The target was a bacterial protein annotated as an SgcJ/EcaC family oxidoreductase, possibly a single domain of it. The site combined one face of a helix with neighbouring strands and loops, and the binder was a 119-residue nanobody.

Target sequence: MSETKEAGVRAAIQAFHKAFDDGFTGPAEYATEDWNHINPYGGRDRGREATLKTVRQVHQTFLKGTTDTIEDMDIRFATTDVAVATVISVMSPFTSPDGVKHGVERHIRTFVVTKRGDRWLIMQDHNTTIVDLSR

Starting nanobody: EVQLVESGGGLVQPGGSLRLSCAASGFTFSNLDASWVRQAPGKGLEWVSYISSDGSKINYADSVKGRFTISRDNSKNTLYLQMNSLRAEDTASYYCARFPERDFFKFVWGQGTLVTVSS

Co-folded model of the target and the binder:
């Protein structure tokens, strides 16, 4: 039982990161229709349709060709049907629209994953860029 | 409704000049950073130039430094790109983009204006 539900949560999160690397061109079957997406700058997209519109645009422009590779995943179950996962990932370099060159960045992302029917689906993700605090 | 409308593109010979304009409406342009980006046929998007909301910071891609000048007139909600010494490799659709200083994921861009540099 726990191996089956953990596998479902892991599969949804892995599908999200595969979609990232593919520029979010697919229909986002790993996410709920009411998916909330929060970017590292505090911007929020409410709903799967709005999220796909935004992420496809950035992945067709300044994030084109970038990857976001999972480095670590910690899954906790709040209930039998709700998981909270923490994922650390490594994002490849890009140039932002202000001309700033970003090297390799590490991100920490919280996923809220819920069981809908027989599938585990992402209902929310919240990304934060990991920064060097020695400055 | 937020809109960005580029104009000023056209056909020009190598060595020539064009001035692009971008008219902004439906938002407070003076509070936002802005950029010019371009897309050559069959290629990915290339960043060209950036100007901060108050005009105090300006950056250019190496490929255009010394030839292009970005400016803005916040009283007219307009962004400009003066393009001099144009080359064939400058052929592209040019788009203006605006974004909040701290959230470039929320950028908006227009429909573009085509610049063709050809003999």
């Amino acid at each position: 039982m726990s191996e089956t539900k953990e596998a479902g949560v892991r599969a949804a999160i892995q599908a999200f990161h595969k979609a990232f690397d593919d520029g979010f061109t697919g229909p986002a079957e790993y996410a709920t229709e009411d998916w909330n997406h929060i970017n590292p700058y505090g911007g929020r997209d409410r709903g799967r349709e709005a999220t796909l519109k935004t992420v496809r645009q950035v992945h067709q422009t300044f994030l084109k060709g970038t990857t976001d590779t999972i480095e670590d995943m910690d899954i906790r179950f709040a209930t039998t049907d709700v998981a909270v996962a923490t994922v650390i990932s490594v994002m490849s370099p890009f140039t932002s629209p202000d001309g700033v060159k970003h090297g390799v960045e590490r991100h920490i992302r919280t996923f809220v994953v819920t069981k809908r029917g027989d599938r585990w689906l992402i209902m929310q993700d919240h990304n934060t860029t990991i920064v060097d605090l020695s400055r | 409704e937020v809109q960005l409308v580029e104009s000023g593109g056209g056909l020009v010979q190598p060595g020539g000049s064009l001035r692009l304009s971008c008219a902004a409406s439906g938002f407070t342009f003076s509070n936002l950073d802005a950029s010019w980006v371009r897309q050559a046929p069959g290629k990915g998007l290339e960043w060209v130039s950036y100007i901060s909301s108050d005009g105090s910071k300006i950056n250019y891609a190496d490929s255009v430094k010394g030839r292009f000048t970005i400016s803005r007139d916040n009283s007219k909600n307009t962004l400009y790109l003066q393009m001099n010494s144009l080359r064939a490799e400058d052929t592209a659709s040019y788009y203006c983009a605006r974004f909040p200083e701290r959230d470039f994921f929320k950028f908006v861009w227009g429909q573009g204006t085509l610049v063709t540099v050809s003999s």

Residues are numbered sequentially along each chain, without an antibody numbering scheme. Initially, the nanobody's CDR3 lay against target residues N39–D45, Q57–L63 and F94–D98. CDR1 and CDR2 met target P97 and D98, respectively, while framework residues touched target T61 and P97–G99. Every structure and outcome here reflects a computed view of the interface rather than a laboratory measurement.

## Candidate 1: S30N/K106R

With S30N/K106R, predicted binding rose over the starting design. In CDR3, R106 kept lysine's salt bridge to target D45 and hydrogen bond to the R44 backbone, and added packing against G43. CDR1 residue 30 made no stable contact before or after. Arginine's broader charged group was a plausible cause, although neither substitution was tested alone. Both were carried forward in what became the current lead.

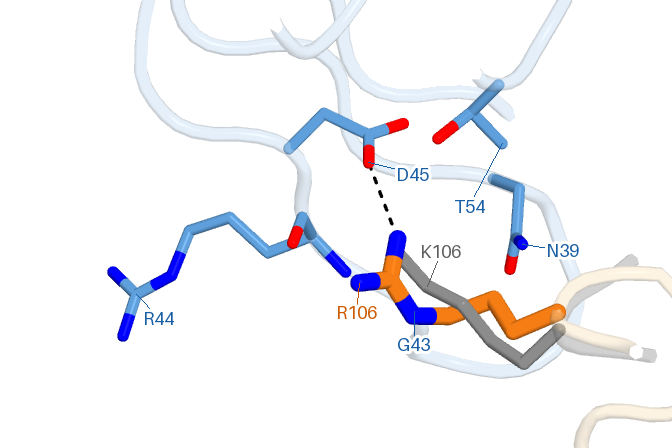
K106R beside target G43, R44 and D45, with the old side chain gray, the new one orange and target residues blue. Each close-up shows one of several predicted models, with close polar atoms joined by dashes; the description keeps to bonds found in a majority of the models.

## Candidate 2: S35Y/Y50S

The S35Y/Y50S variant was expected to bind far more weakly than the current lead. S35 in CDR1 had hydrogen-bonded to the backbone of target P97, and Y50 in CDR2 had rested against target D98. The variant could not be placed reliably, so crowding at 35 and lost packing at 50 remained only possibilities.

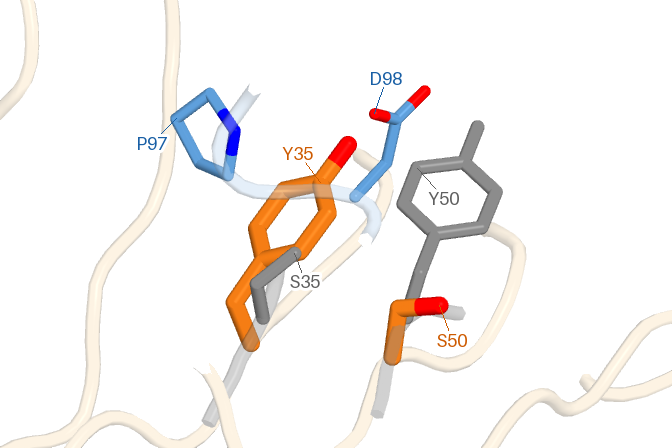
S35Y/Y50S with target P97 and D98.

## Candidate 3: D103Y

Introduced into CDR3, D103Y was a large setback for predicted binding. Aspartate had hydrogen-bonded to target N39 and the G43 backbone while touching Y41. No dependable complex emerged with tyrosine, whose neutral ring probably suited this polar patch poorly.

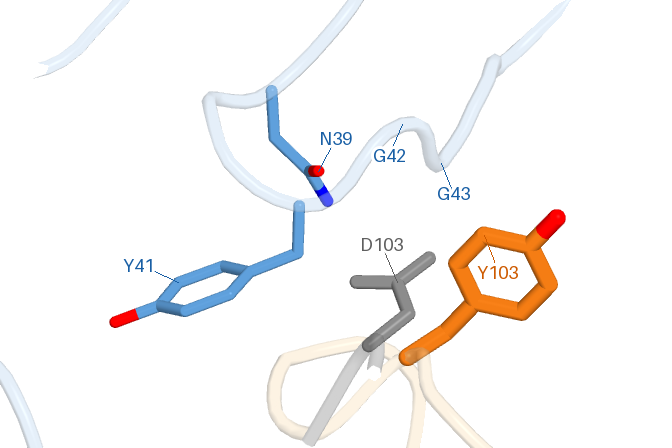
D103Y near target N39, Y41 and G43.

## Candidate 4: R106M

Against the current lead, R106M lost heavily on modelled binding. Methionine still lay against target G43 but formed neither the D45 salt bridge nor the R44 backbone hydrogen bond. A long side chain apparently could not compensate for losing a charged hydrogen-bond donor.

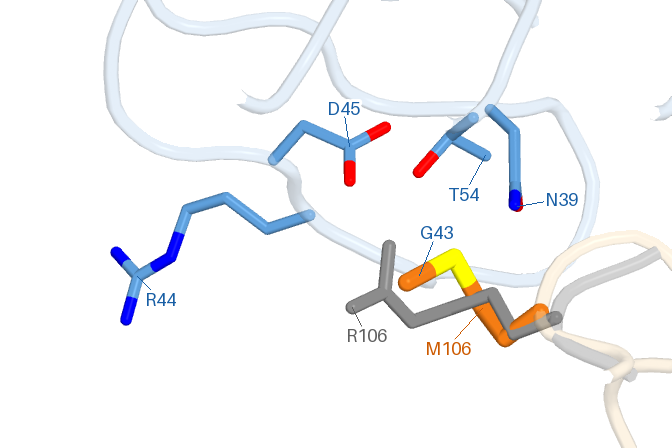
R106M alongside target G43, R44 and D45.

## Candidate 5: S35M/R102I

With S35M/R102I, computed binding fell sharply. M35 exchanged serine's hydrogen bond to target P97 for packing against F62, while CDR3 residue 102 only grazed target Y41 in either form. The nanobody shifted, and its framework W47 lost target D98 and gained F62. This suggested that bulk at 35 displaced the binder, though R102I may have contributed.

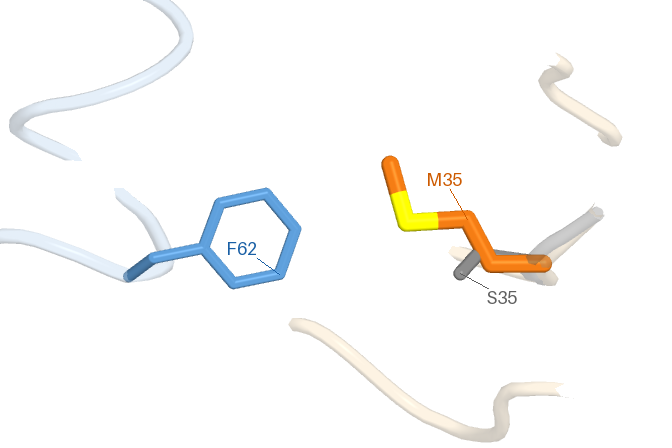
S35M and target F62, with the old binder superimposed on the new pose.

## Candidate 6: F107L

F107L was predicted to weaken binding relative to the current lead. In CDR3, F107 had covered target Q57, V58, T61 and F62, with its backbone hydrogen-bonded to Q57. Leucine retained only V58 and F62, suggesting that a smaller, branched side chain could not span the helix face as the ring had.

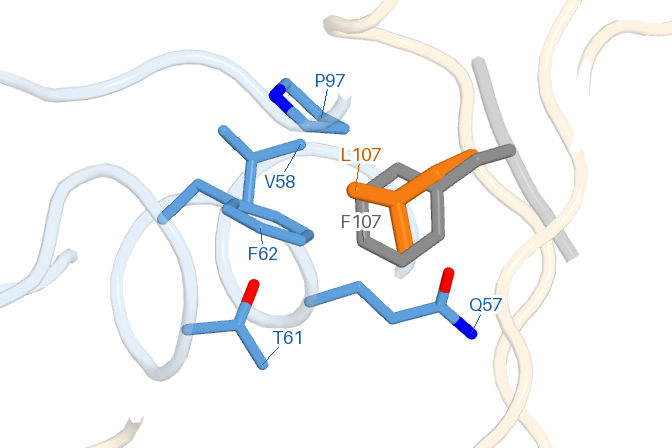
F107L against target Q57, V58, T61 and F62.

## Candidate 7: F107A

In this binder, F107A was a setback for modelled binding. Alanine preserved the backbone hydrogen bond to target Q57 but none of the ring's packing, and framework V37 and L45 both lost target F62. The hydrogen bond alone therefore seemed insufficient.

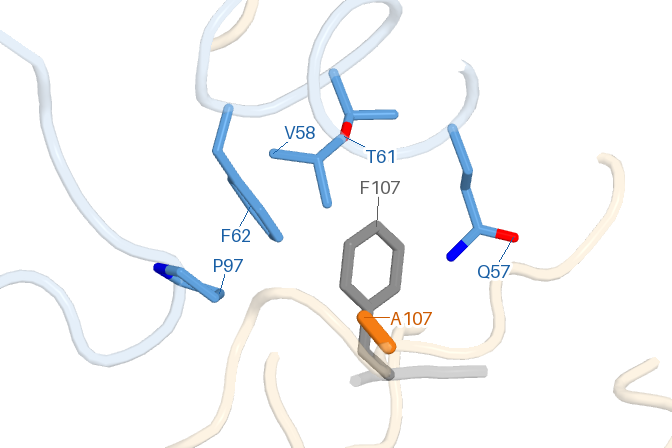
F107A with target Q57, V58, T61 and F62.

## Candidate 8: S35R

Compared with the current lead, S35R lost by a wide margin on predicted binding. No trustworthy arrangement was obtained. Serine's hydrogen bond to the target P97 backbone implied a close approach, which probably left little room for arginine, as for tyrosine or methionine.

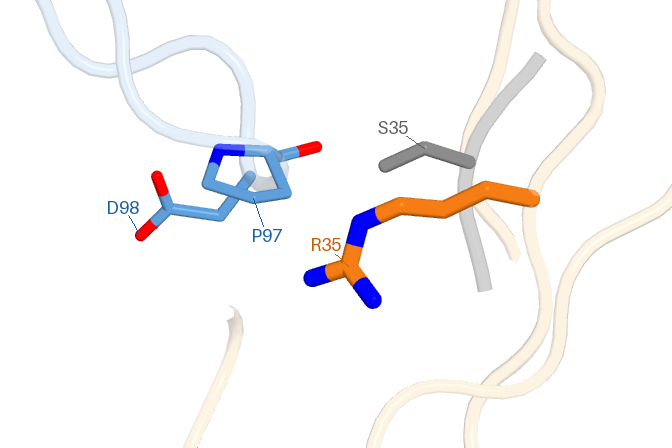
S35R near target P97 and D98.

## Candidate 9: D103T

With D103T, expected binding dropped steeply, and the nanobody's position became uncertain. Threonine is small and polar, but it is also branched and uncharged. Aspartate's fit against target N39, Y41 and G43 thus appeared to depend on more than size.

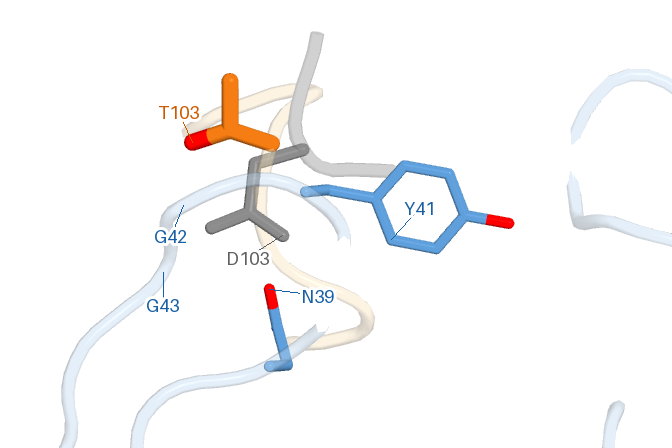
D103T beside target N39, Y41 and G43.

## Candidate 10: R106I

The R106I variant was predicted to bind much more weakly than the current lead. Its contacts could not be assigned with confidence. Like methionine, however, isoleucine offers no charge for target D45 and no side-chain donor for the R44 backbone, which may explain both results.

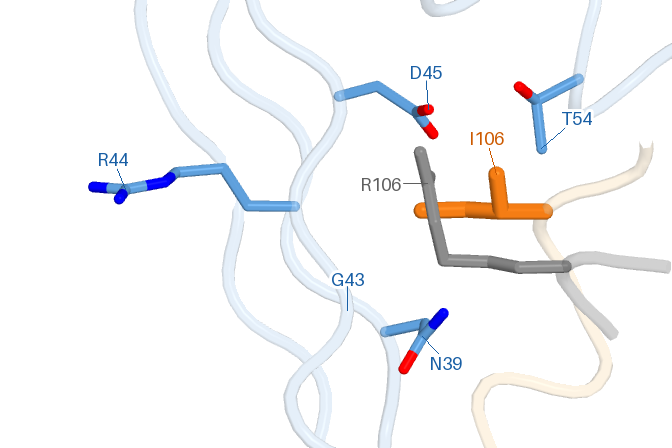
R106I with target G43, R44 and D45.

## Candidate 11: F104P/F107A

Introduced together into CDR3, F104P/F107A set predicted binding back. Proline kept phenylalanine's contacts with target Y41, P97 and D98 but lost S96, while A107 gave up the helix packing and merely brushed target Q57. Because F107A had been unfavorable alone, the pair revealed little about proline itself.

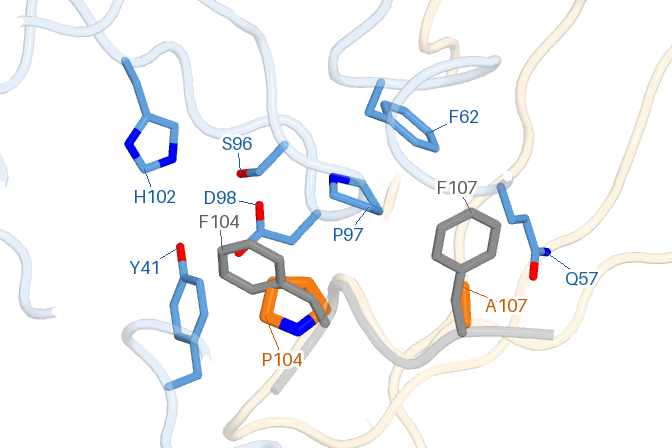
F104P/F107A among target Y41, Q57, F62, P97 and D98.

## Candidate 12: F99A/F104Y

Against the current lead, F99A/F104Y fell far behind on computed binding and gave no reliable complex. Both original CDR3 rings had contacted target P97 and D98, with F104 also reaching Y41 and S96. Removing one ring or adding a hydroxyl to the other could have disturbed this packing, but the effects were not separated.

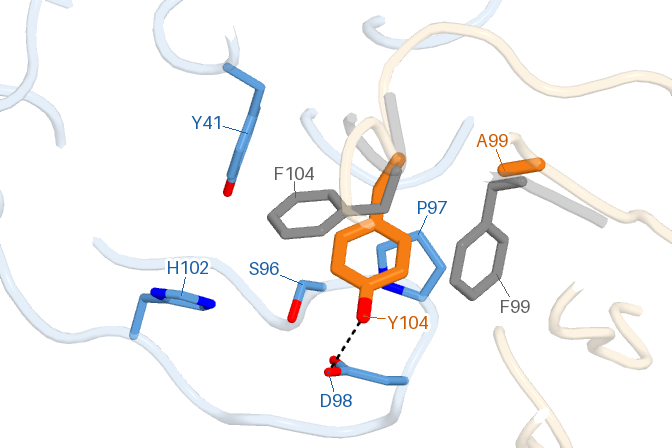
F99A/F104Y near target Y41, S96, P97 and D98.

## Candidate 13: F29S

With F29S, predicted binding went up. This CDR1 position had no persistent target contact as either phenylalanine or serine, so the contacts did not explain the gain. The substitution joined S30N/K106R in the current lead.

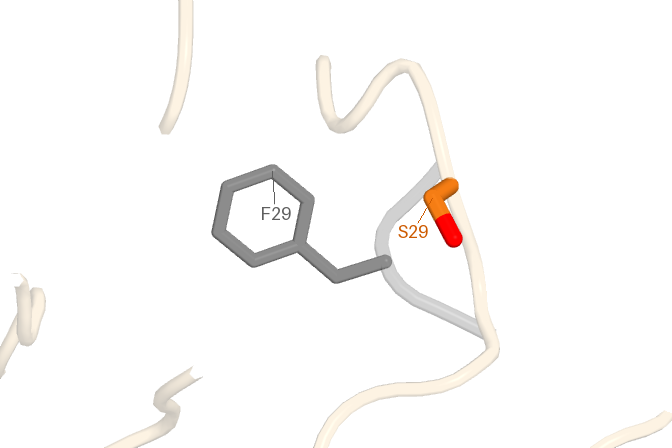
F29S, with no target residue close enough to draw.

## Candidate 14: F104P

The F104P variant was expected to bind more tightly than the current lead, and was carried forward. Proline retained target Y41, P97 and D98 and relinquished S96. Binder F105 picked up S96 and F107 gained P97, although D103 lost its hydrogen bond to target G43. Proline restricts the backbone and may have settled CDR3 into a shape that packed the nearby rings better. The earlier F104P/F107A setback therefore probably came from alanine.

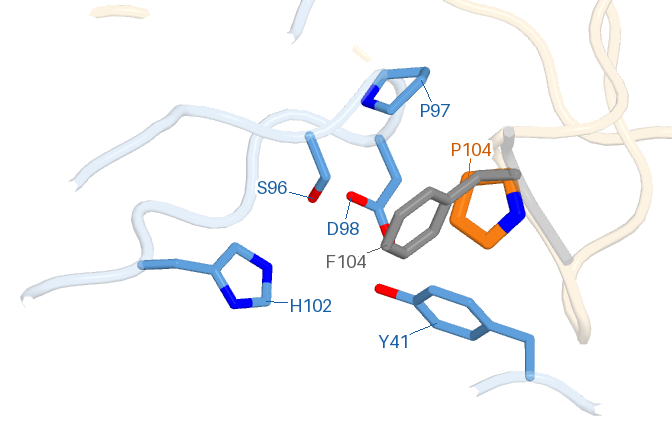
F104P against target Y41, S96, P97 and D98.

## Candidate 15: F105A/R106K

In the current lead, F105A/R106K was a step back for modelled binding. F105 had nestled among target Y41, V58, L63, F94, S96 and P97, whereas alanine only skimmed N39, T54 and V58. K106 kept the salt bridge to target D45 and touched T54, but lost G43 and R44. Either substitution could have contributed.

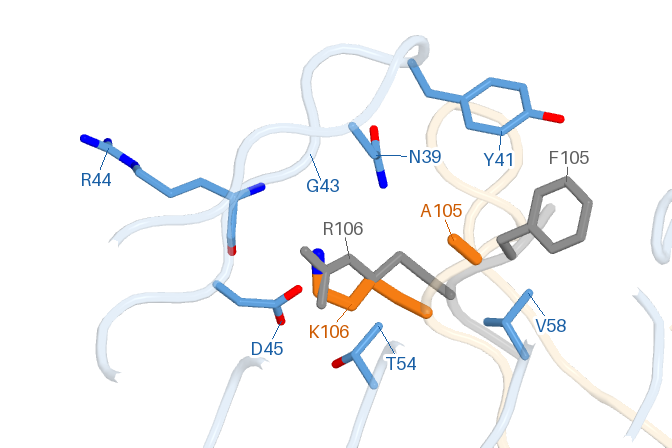
F105A/R106K with target Y41, G43, R44, D45 and V58.

## Candidate 16: F105H

F105H lost to the current lead on predicted binding. Histidine still reached target Y41, V58, L63 and P97, but no longer F94 or S96. Its smaller, more polar ring was probably a poorer match for this largely hydrophobic pocket.

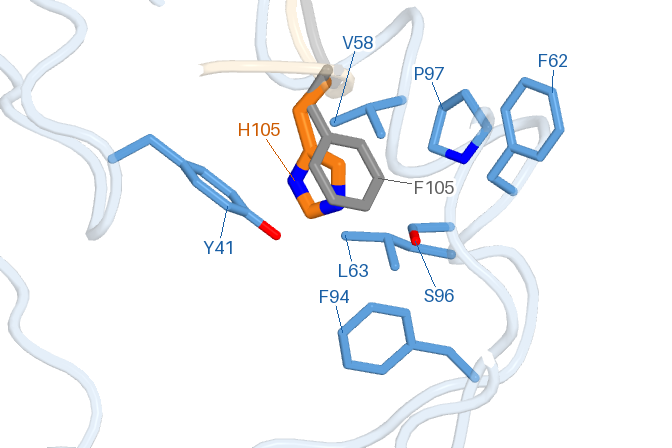
F105H among target Y41, V58, L63, F94, S96 and P97.

## Candidate 17: D103S

With D103S, computed binding declined greatly. Serine maintained the hydrogen bond to target N39 but lost Y41, while binder F99 lost target D98 and P104 lost target P97. Taken with tyrosine and threonine, this suggested that a hydroxyl could not replace the carboxylate, which may also have helped to organize CDR3.

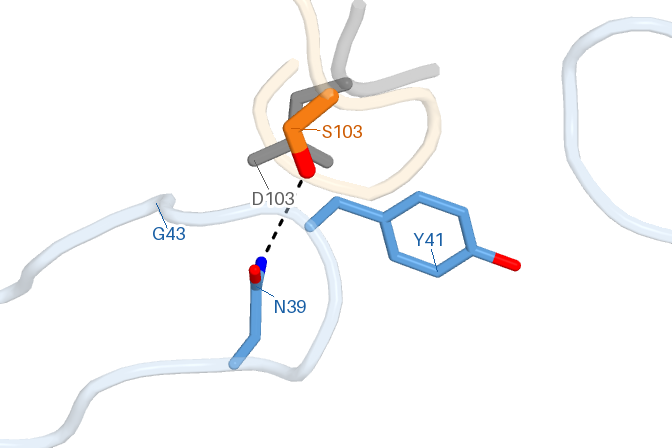
D103S beside target N39, Y41 and G43.

## Candidate 18: D103T/F105L

The D103T/F105L variant was expected to bind far less tightly than the current lead, and its placement was unresolved. It altered both the hydrogen-bond partner of target N39 and the ring filling the hydrophobic pocket. D103T alone had been very damaging in an earlier lead, so leucine's effect could not be judged.

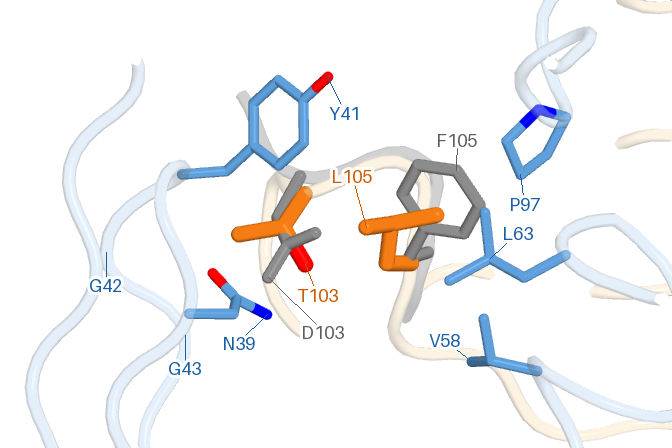
D103T/F105L near target N39, Y41, V58 and L63.

## The resulting design and the target's preferences

The best design overall was candidate 14, which carried F29S/S30N/F104P/K106R. It was predicted to bind far better than the starting nanobody, with a confidently modelled interface.

Final nanobody: EVQLVESGGGLVQPGGSLRLSCAASGFTSNNLDASWVRQAPGKGLEWVSYISSDGSKINYADSVKGRFTISRDNSKNTLYLQMNSLRAEDTASYYCARFPERDPFRFVWGQGTLVTVSS

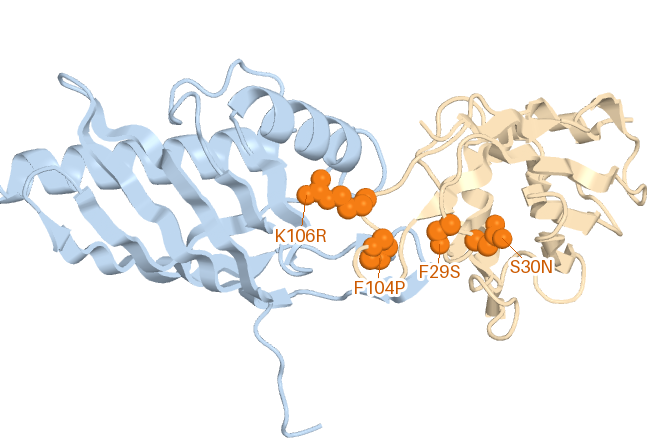
The whole final complex, with the target pale blue, the binder pale orange and side chains that differ from the start as orange spheres.

The predictions favored an interface carried by CDR3, with polar anchors alongside hydrophobic packing. The preferred anchors were aspartate at binder position 103, facing target N39, and a positive residue at 106, arginine in the best design, facing target D45 and the R44 backbone. Phenylalanine was preferred at 105 for the hydrophobic pocket and at 107 for the helix face, whereas 104 did better as proline. Binder F99 and Y50 covered the target P97–D98 loop, though neither was changed alone. In CDR1, the small, polar S35 suited the target P97 backbone, while S29 and N30 were retained without any evident interface role.

The predictions argued against bulk at binder position 35, replacing the carboxylate at 103, hydrophobic residues at 106, and smaller side chains in place of the rings at 105 and 107.